The target is the lysine N-acyltransferase MbtK from Pseudonocardiaceae.

Target sequence: MRPPLSARVAHAEGADLDLIYRWMSHPHVAAYWEQAWTRSRWQTQLLDHLAGPRCLPMVVSDGDVPVAYVEVYRVELDRLAGFHPARPGDLGLHLAIGDQDRTGAGLGTRILRAVVAGLFAAEPRCTRILAEPDVGNTRSLHAFAAAGFTDHGEIQLPEKTAALLIRERG

Starting minibinder sequence: MSDRPILNLSEADRALLAEAAEALEDEEDDPRRVDERFIELLFGFLSGRLTREDVRAAIARARRR

Folding the sequences together gives this model.
């Protein structure tokens, strides 16, 4: 039996900061996130997330091994609310799998399913979880679809054309 | 069978957060404001910005209404 996935809030220093900085600089991640920032800029971003109410930065581990960086954001406080009518309690997700070599056997789908279940359990009033990956990010689109997200069309953001994906409770 | 939630919340912490949600529902007339206030508590608690004592204080404030 596979060890369970777990998620915890990221620290803005130490091993977490080093890991996120390294992952976000990897070409396959940076191609779509465009956040191959300096380590100090990443620290500032993580501190800003942790201090405010908009976004919860998280590290997902497979057993004891960190495998992904996830951002859980409140749609009503995000630019996405200006492109799609938000419902109260809507949450959004961004996912970066750090090591491409560790993405075998549907790891992205496993992570998305686990995070969705955890968020719905933690926030009973949340009826939808949204995502807006670049339409060209085929790997991400497949993982979201396999995790039960449905395609609600394209939205034009300043930096990308995104697929609006929604996972309804139930 | 459904696995345990991925988030690192104890059953005691889930119960505390559920109590906070009930207190906010009882105090607040607008359901959208209940949702907004609860998500702020949840994110604050998960991030470590708010302690269990802070959540209990929020419950107490909501109940003084």
């Amino acid at each position: 039996m596979r060890p369970p996935l777990s998620a915890r809030v990221a620290h803005a220093e130490g091993a977490d900061l080093d890991l996120i900085y390294r992952w976000m600089s990897h070409p396959h991640v940076a191609a779509y996130w465009e956040q191959a920032w300096t380590r100090s800029r990443w620290q500032t971003q993580l501190l800003d997330h942790l201090a405010g109410p908009r976004c919860l930065p998280m590290v997902v581990s497979d057993g004891d091994v960190p495998v992904a960086y996830v951002e859980v954001y409140r749609v009503e406080l995000d630019r996405l609310a200006g492109f799609h009518p938000a419902r109260p309690g809507d949450l959004g997700l961004h996912l970066a799998i750090g090591d491409q070599d560790r993405t075998g056997a549907g790891l992205g789908t496993r992570i998305l399913r686990a995070v969705v279940a955890g968020l719905f359990a933690a926030e009973p009033r949340c009826t939808r979880i949204l995502a807006e990956p670049d339409v060209g990010n085929t790997r991400s689109l497949h993982a979201f679809a396999a995790a039960g997200f449905t395609d609600h069309g394209e939205i034009q953001l300043p930096e990308k054309t995104a697929a609006l994906l929604i996972r309804e409770r139930g | 069978m459904s696995d345990r939630p991925i988030l690192n919340l104890s059953e005691a912490d889930r119960a505390l957060l559920a109590e906070a949600a009930e207190a906010l529902e009882d105090e607040e007339d607008d359901p959208r404001r209940v949702d907004e206030r609860f998500i702020e508590l949840l994110f604050g608690f998960l991030s470590g910005r708010l302690t269990r004592e802070d959540v209990r204080a929020a419950i107490a404030r909501a109940r003084r209404r």

All structures and outcomes here are computational predictions, and none has been checked by experiment.

Trial 1 makes two replacements in the binder's loops, N8V and R49I. The starting design has no reliable placement on the target, so none of its residues can be assigned contacts. The pair comes out behind in the prediction, leaving the start as the current lead. Both replacements trade polar groups for branched hydrocarbon, but the variant also lacks a settled position, so contacts cannot explain the loss.

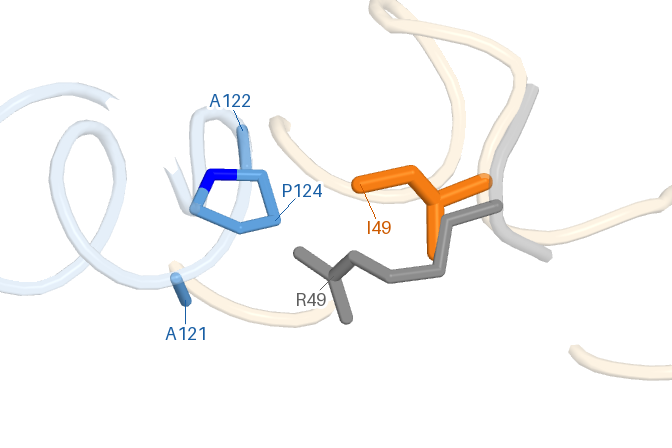
R49I near target A121, A122 and P124, with the old binder laid onto the new pose, the old side chain gray, the new one orange and target residues blue. Dashes in these pictures mark polar contacts in a single prediction; the text goes by what most predictions agree on, which may be fewer bonds.

Trial 2 tries D35E in the binder's second helix. The prediction is essentially unchanged, and the placement stays uncertain. Glutamate reaches one carbon farther with the same negative charge, so extra length alone appears to offer nothing.

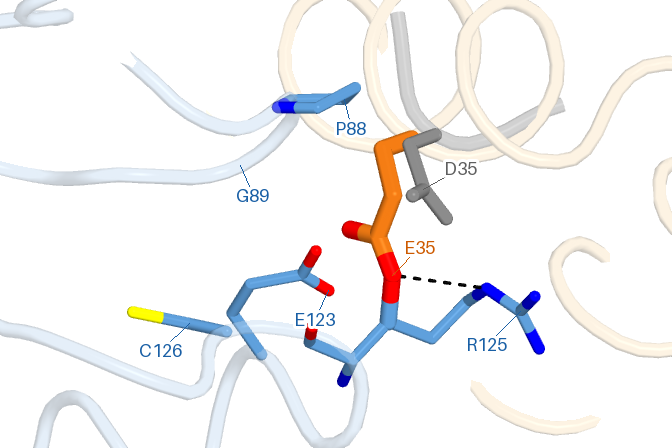
D35E beside target P88, G89, E123, R125 and C126.

Trial 3 puts P5F into the binder's N-terminal loop. It comes out about level with the current lead. Removing proline frees the backbone and phenylalanine adds an aromatic surface, yet no dependable interface emerges.

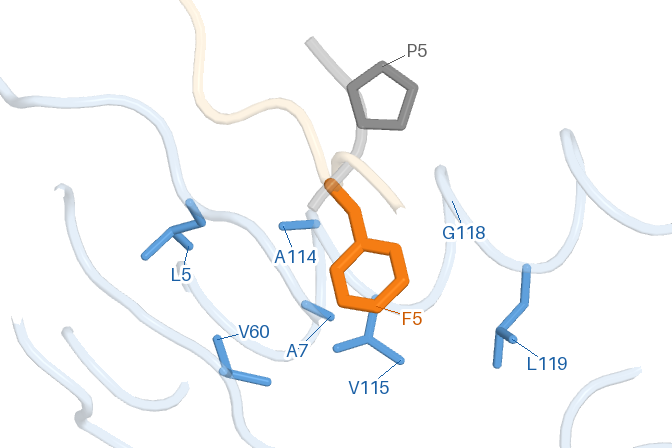
P5F with target L5, A7, V60, A114, V115, G118 and L119, the old binder overlaid on the new pose.

Trial 4, E25Y, exchanges an acid in the binder's first helix for an aromatic ring with a hydroxyl. The variant is expected to be a weaker binder. Its position is unresolved, which leaves the cause open.

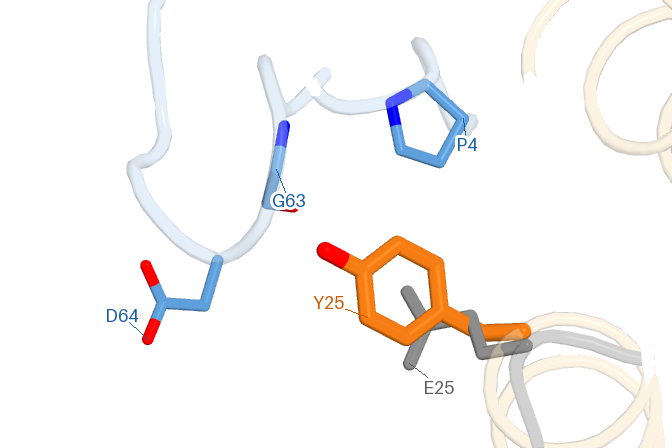
E25Y near target P4, G63 and D64, the old binder overlaid on the new pose.

Trial 5 combines D35F and L42N, moving hydrophobic character along the second helix. The combination is computed to be unfavorable, with no trustworthy contacts. Asparagine generally supports a helix less well than leucine, but neither replacement can be blamed separately.

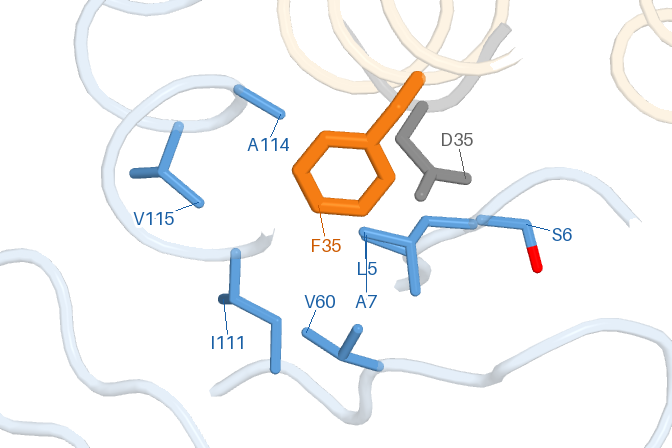
D35F with target L5, S6, A7, V60, I111, A114 and V115, the old binder superimposed on the new pose.

Trial 6 pairs I6R in the N-terminal loop with E40Y in the second helix. This design falls behind in the prediction. Adding a base and removing an acid makes the binder less negative without settling it on the target, and the individual effects are unknown.

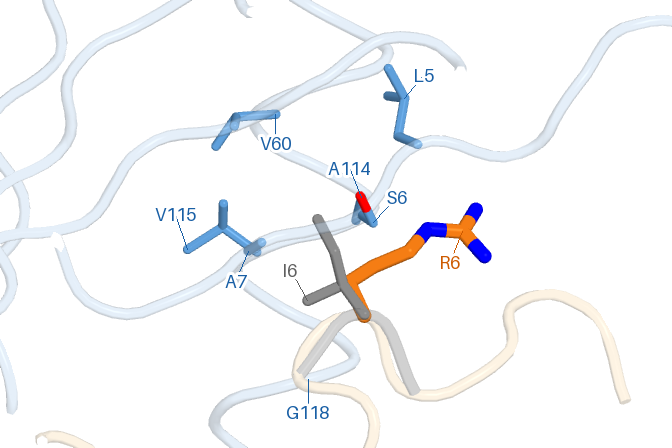
I6R among target L5, S6, A7, V60, A114, V115 and G118.

Trial 7 adds a hydroxyl in the second helix with F43Y and trims a side chain in the following loop with R49A. Weaker binding is predicted. Either the more polar ring or the missing arginine could matter, and the uncertain docking cannot distinguish them.

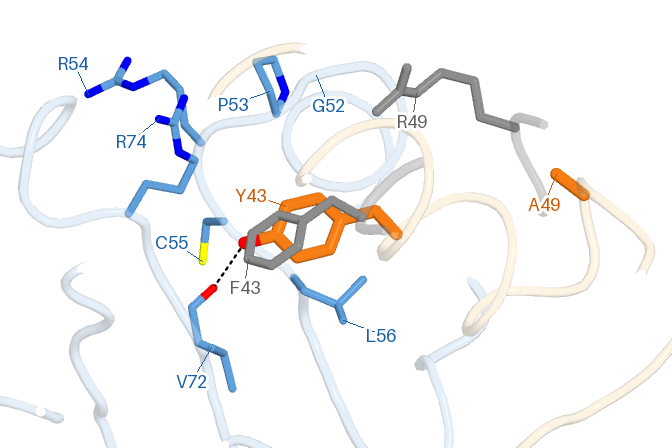
F43Y and R49A with target G52, P53, R54, C55, L56, V72 and R74.

Trial 8 shortens a second-helix side chain through I39A. The computed result is about even with the current lead, so the replacement is not kept. A contact can now be read, however: binder A39 rests against target R74. Isoleucine's bulk seems dispensable, although a methyl group offers no polar partner to that arginine.

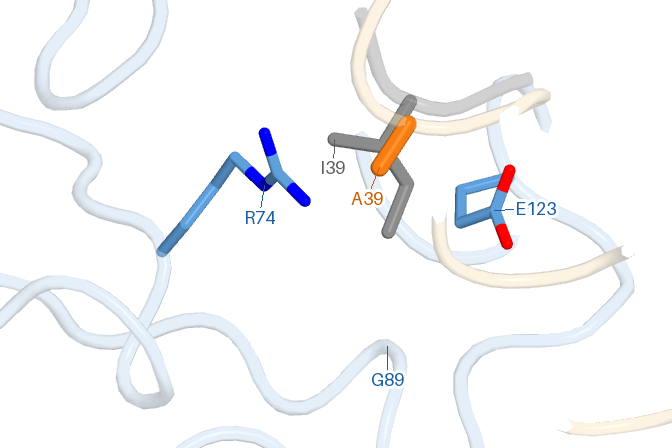
I39A next to target R74, G89 and E123.

Trial 9 joins I6V, which removes one carbon from a loop side chain, with E40L, which makes an acidic helix position hydrophobic. Together they are computed to be neutral. No reliable pose results, and a flat outcome for a pair can mean either two negligible effects or two opposing ones.

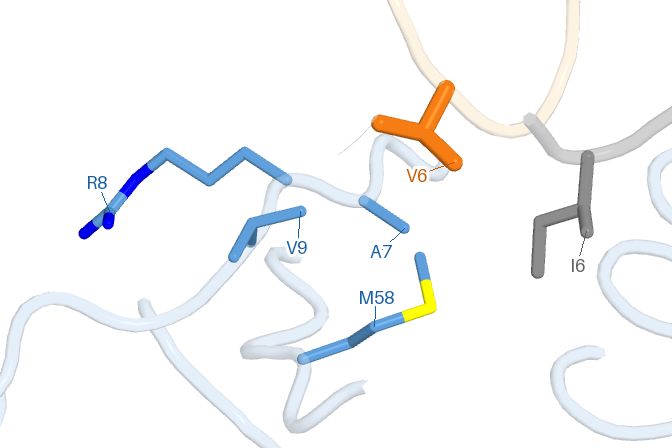
I6V near target A7, R8, V9 and M58, the old binder laid onto the new pose.

Trial 10 reverses a charge on the first helix with E25K. The replacement is computed to be unfavorable. No contacts can be trusted here, so repulsion from a positive target group is only a possibility.

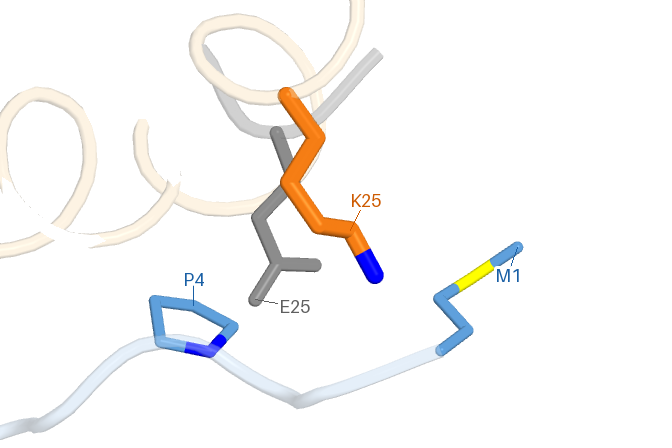
E25K with target M1 and P4, the old binder overlaid on the new pose.

Trial 11 changes the loop after the second helix with R49F alone. It comes out behind in the prediction and remains without a definite position. Arginine may supply charge or hydrogen bonds that phenylalanine cannot, an inference consistent with the pairs containing R49I and R49A.

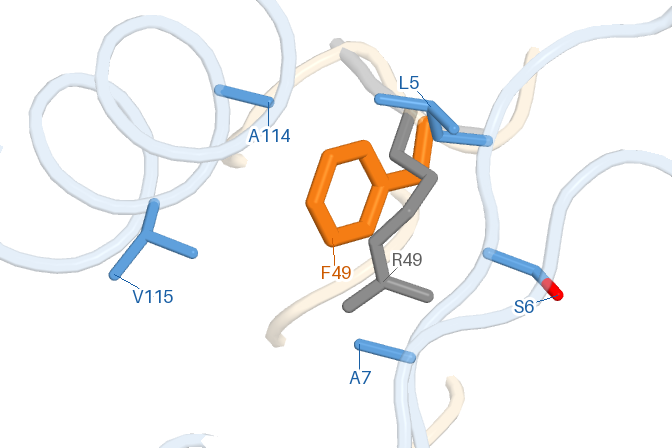
R49F beside target L5, S6, A7, A114 and V115, the old binder superimposed on the new pose.

Trial 12 places E25F in the first helix. Predicted binding stays about the same, and the docking is still ambiguous. Nothing in the contacts explains why phenylalanine is tolerated where the similar tyrosine is unfavorable.

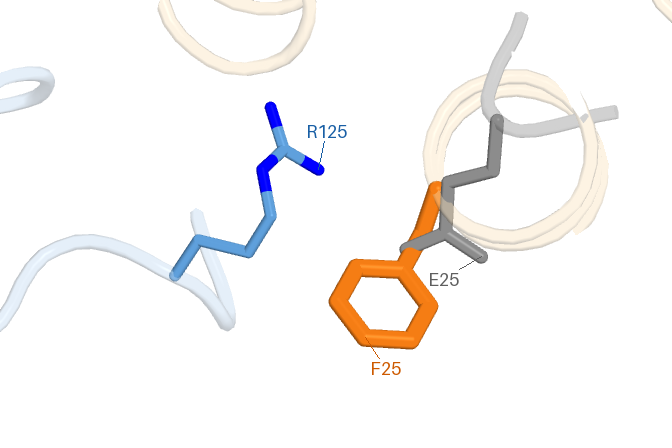
E25F alongside target R125.

Trial 13 makes D35F and E40D in the second helix, removing one acid and shortening another. The prediction shows no real difference and no settled interface. D35F fares better with this partner than with L42N, but its own effect remains unknown.

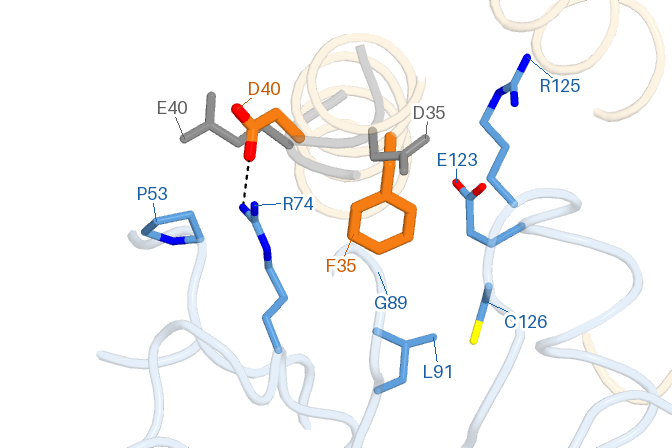
D35F and E40D with target P53, R74, G89, L91, E123, R125 and C126.

Trial 14 couples F43I in the second helix with R49W in the adjoining loop. The result is expected to be a weaker binder, again without a dependable pose. This fits the other losses of binder R49, though removing the F43 ring could also contribute. The starting design is still the current lead.

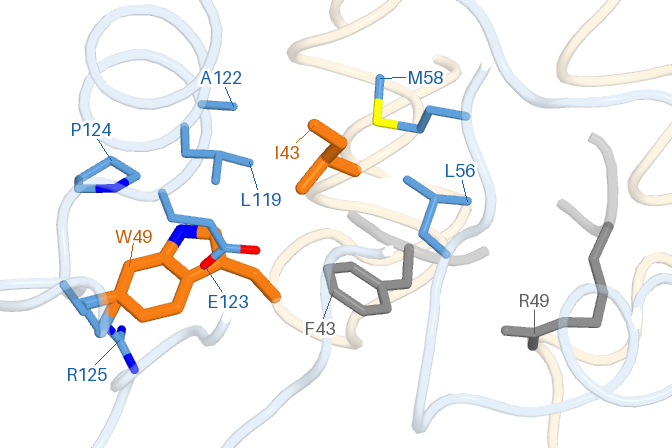
F43I and R49W with target L56, M58, L119, A122, E123, P124 and R125.

Trial 15 makes I6V by itself, at a loop position with no assignable contacts in the current lead. It comes out ahead in the prediction and is carried forward. The binder now takes a defined position, with V6 forming a backbone-to-backbone hydrogen bond to target A7 and leaning against target M58, both in strands.

Isoleucine has the same backbone groups, so the likely advantage is fit: the smaller valine may let the loop approach closely enough to pair with the strand. Since trial 9 contains the same replacement without a gain, E40L appears to cancel the benefit there.

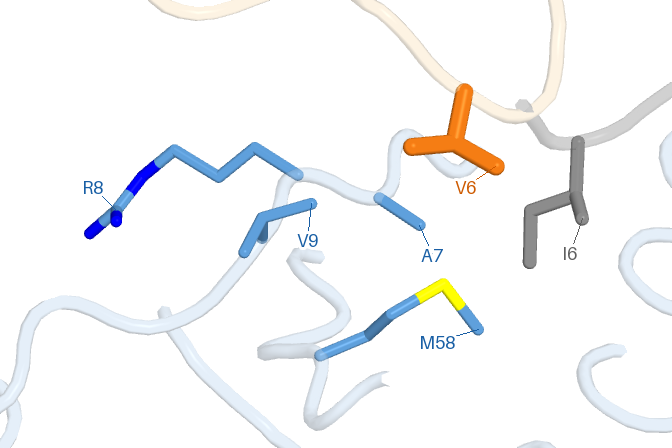
I6V with target A7, R8, V9 and M58, the old binder overlaid on the new pose.

Trial 16 applies F43I to the current lead, in which this second-helix phenylalanine lies against target P53, C55 and L56. The variant comes out far behind in the prediction, and F43 stays. With isoleucine, the binder no longer has a reliable placement. A broad, flat ring probably covers this patch in a way that a shorter, branched side chain cannot, so hydrophobicity alone seems insufficient.

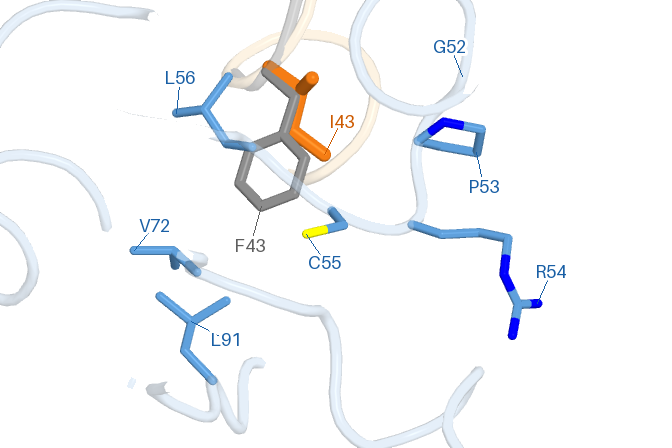
F43I among target G52, P53, R54, C55, L56, V72 and L91, the variant laid onto the earlier design's pose.

Trial 17 makes D35S and I39Q, one turn apart on the second helix. Binder D35 forms salt bridges with target R74 and R125, touches P88 and hydrogen bonds to the backbone of G89, while also lying near the target acids E76 and E123. Binder I39 rests on target R74. The pair is computed to be strongly favorable, and this design becomes the current lead.

Binder S35 keeps the contacts with target P88 and G89, giving up both the salt bridges and the proximity of like charges. Binder Q39 lies against target R74, G89 and E123, hydrogen bonding to R74, E123 and the G89 backbone. The whole binder also shifts. Its V6 leaves target M58 and meets A114, its L7 leaves target S6 for M58 and G118, and its D3 loses a hydrogen bond to target H11.

A plausible reading is that neutral polar groups suit this patch of mixed charge. An acid is attracted and repelled at once, whereas glutamine's amide can both accept a hydrogen bond from arginine and donate one to glutamate. The replacements arrive together and the pose moves, so neither can take the credit alone.

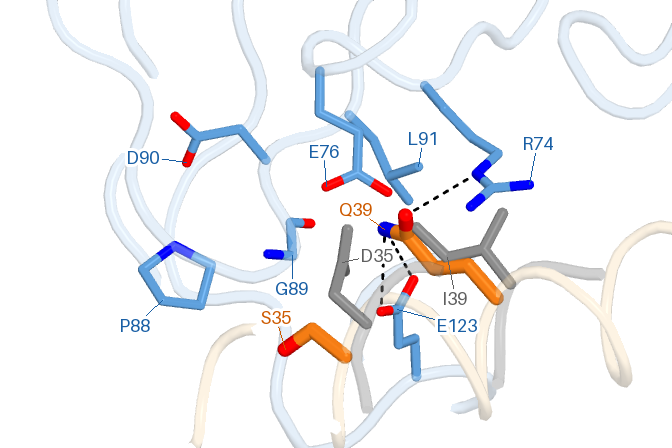
D35S and I39Q with target R74, E76, P88, G89, D90, L91 and E123.

Trial 18 combines A21L in the first helix with E40D in the second. Binder A21 has no persistent target contact, while E40 forms a salt bridge with target R74. The variant is expected to be a stronger binder, and both replacements are kept.

Binder L21 now reaches target P124 and R125, and D40 preserves the bridge to R74. Target R125 also gains hydrogen bonds with binder S35 and the backbone of binder P31, while binder F43 loses a contact with target Y73. Leucine may add useful packing against the proline ring and the arginine's hydrocarbon stem, and the shorter acid may adjust how the helix sits, but their shares are not separated. The salt bridge also suggests why uncharged E40L could be costly in trial 9.

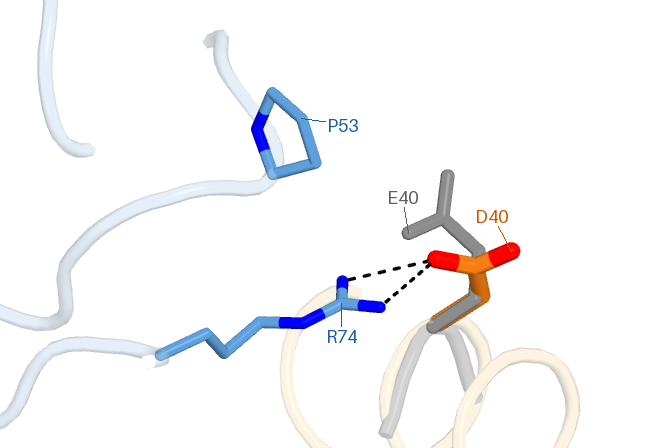
E40D beside target P53 and R74.

The best design overall carries I6V, A21L, D35S, I39Q and E40D. It comes out far ahead of the start in the prediction, with a confidently modelled interface.

Final sequence: MSDRPVLNLSEADRALLAEALEALEDEEDDPRRVSERFQDLLFGFLSGRLTREDVRAAIARARRR

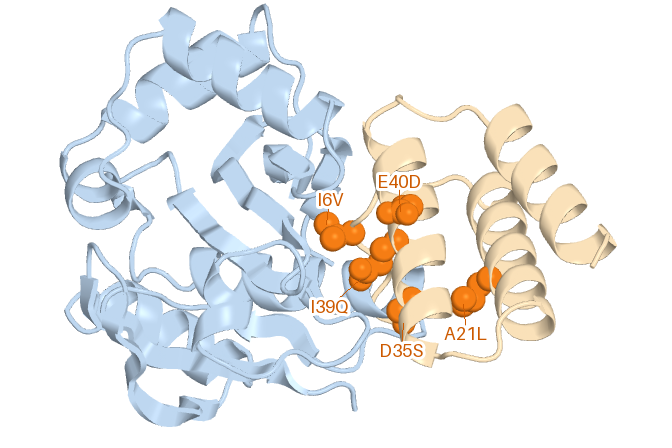
The whole final complex, with the target pale blue, the binder pale orange and side chains that differ from the start as orange spheres.

Against this target, the predictions favor an N-terminal loop that can lie along a strand. The backbones of binder V6 and N8 hydrogen bond to that of target A7, while V6 nestles against target A114 and V115 and binder L7 covers M58, G118 and L119. Position 6 is best served, among the residues tried, by compact, hydrophobic valine.

On the second helix, they favor phenylalanine at position 43, which meets target R54, C55, L56, R74 and L91 and is flanked by binder L42 on target A122 and binder L46 on target L56. Facing the mixed charges of target R74, E76, E123 and R125, the preferred combination is a small neutral polar residue at 35, an amide at 39 and an acid at 40. Leucine at 21, favored together with aspartate at 40, extends the interface over target P124 and R125.

Two original charged residues also look worth keeping: in the final model, binder E25 forms a salt bridge with target R125, and binder R49 hydrogen bonds to the backbones of target L50 and G52. The predictions argue against lysine or tyrosine at 25, against hydrophobic replacements at 49 (only phenylalanine is tested alone), more tentatively against leucine at 40, and most strongly against exchanging the ring at 43 for isoleucine.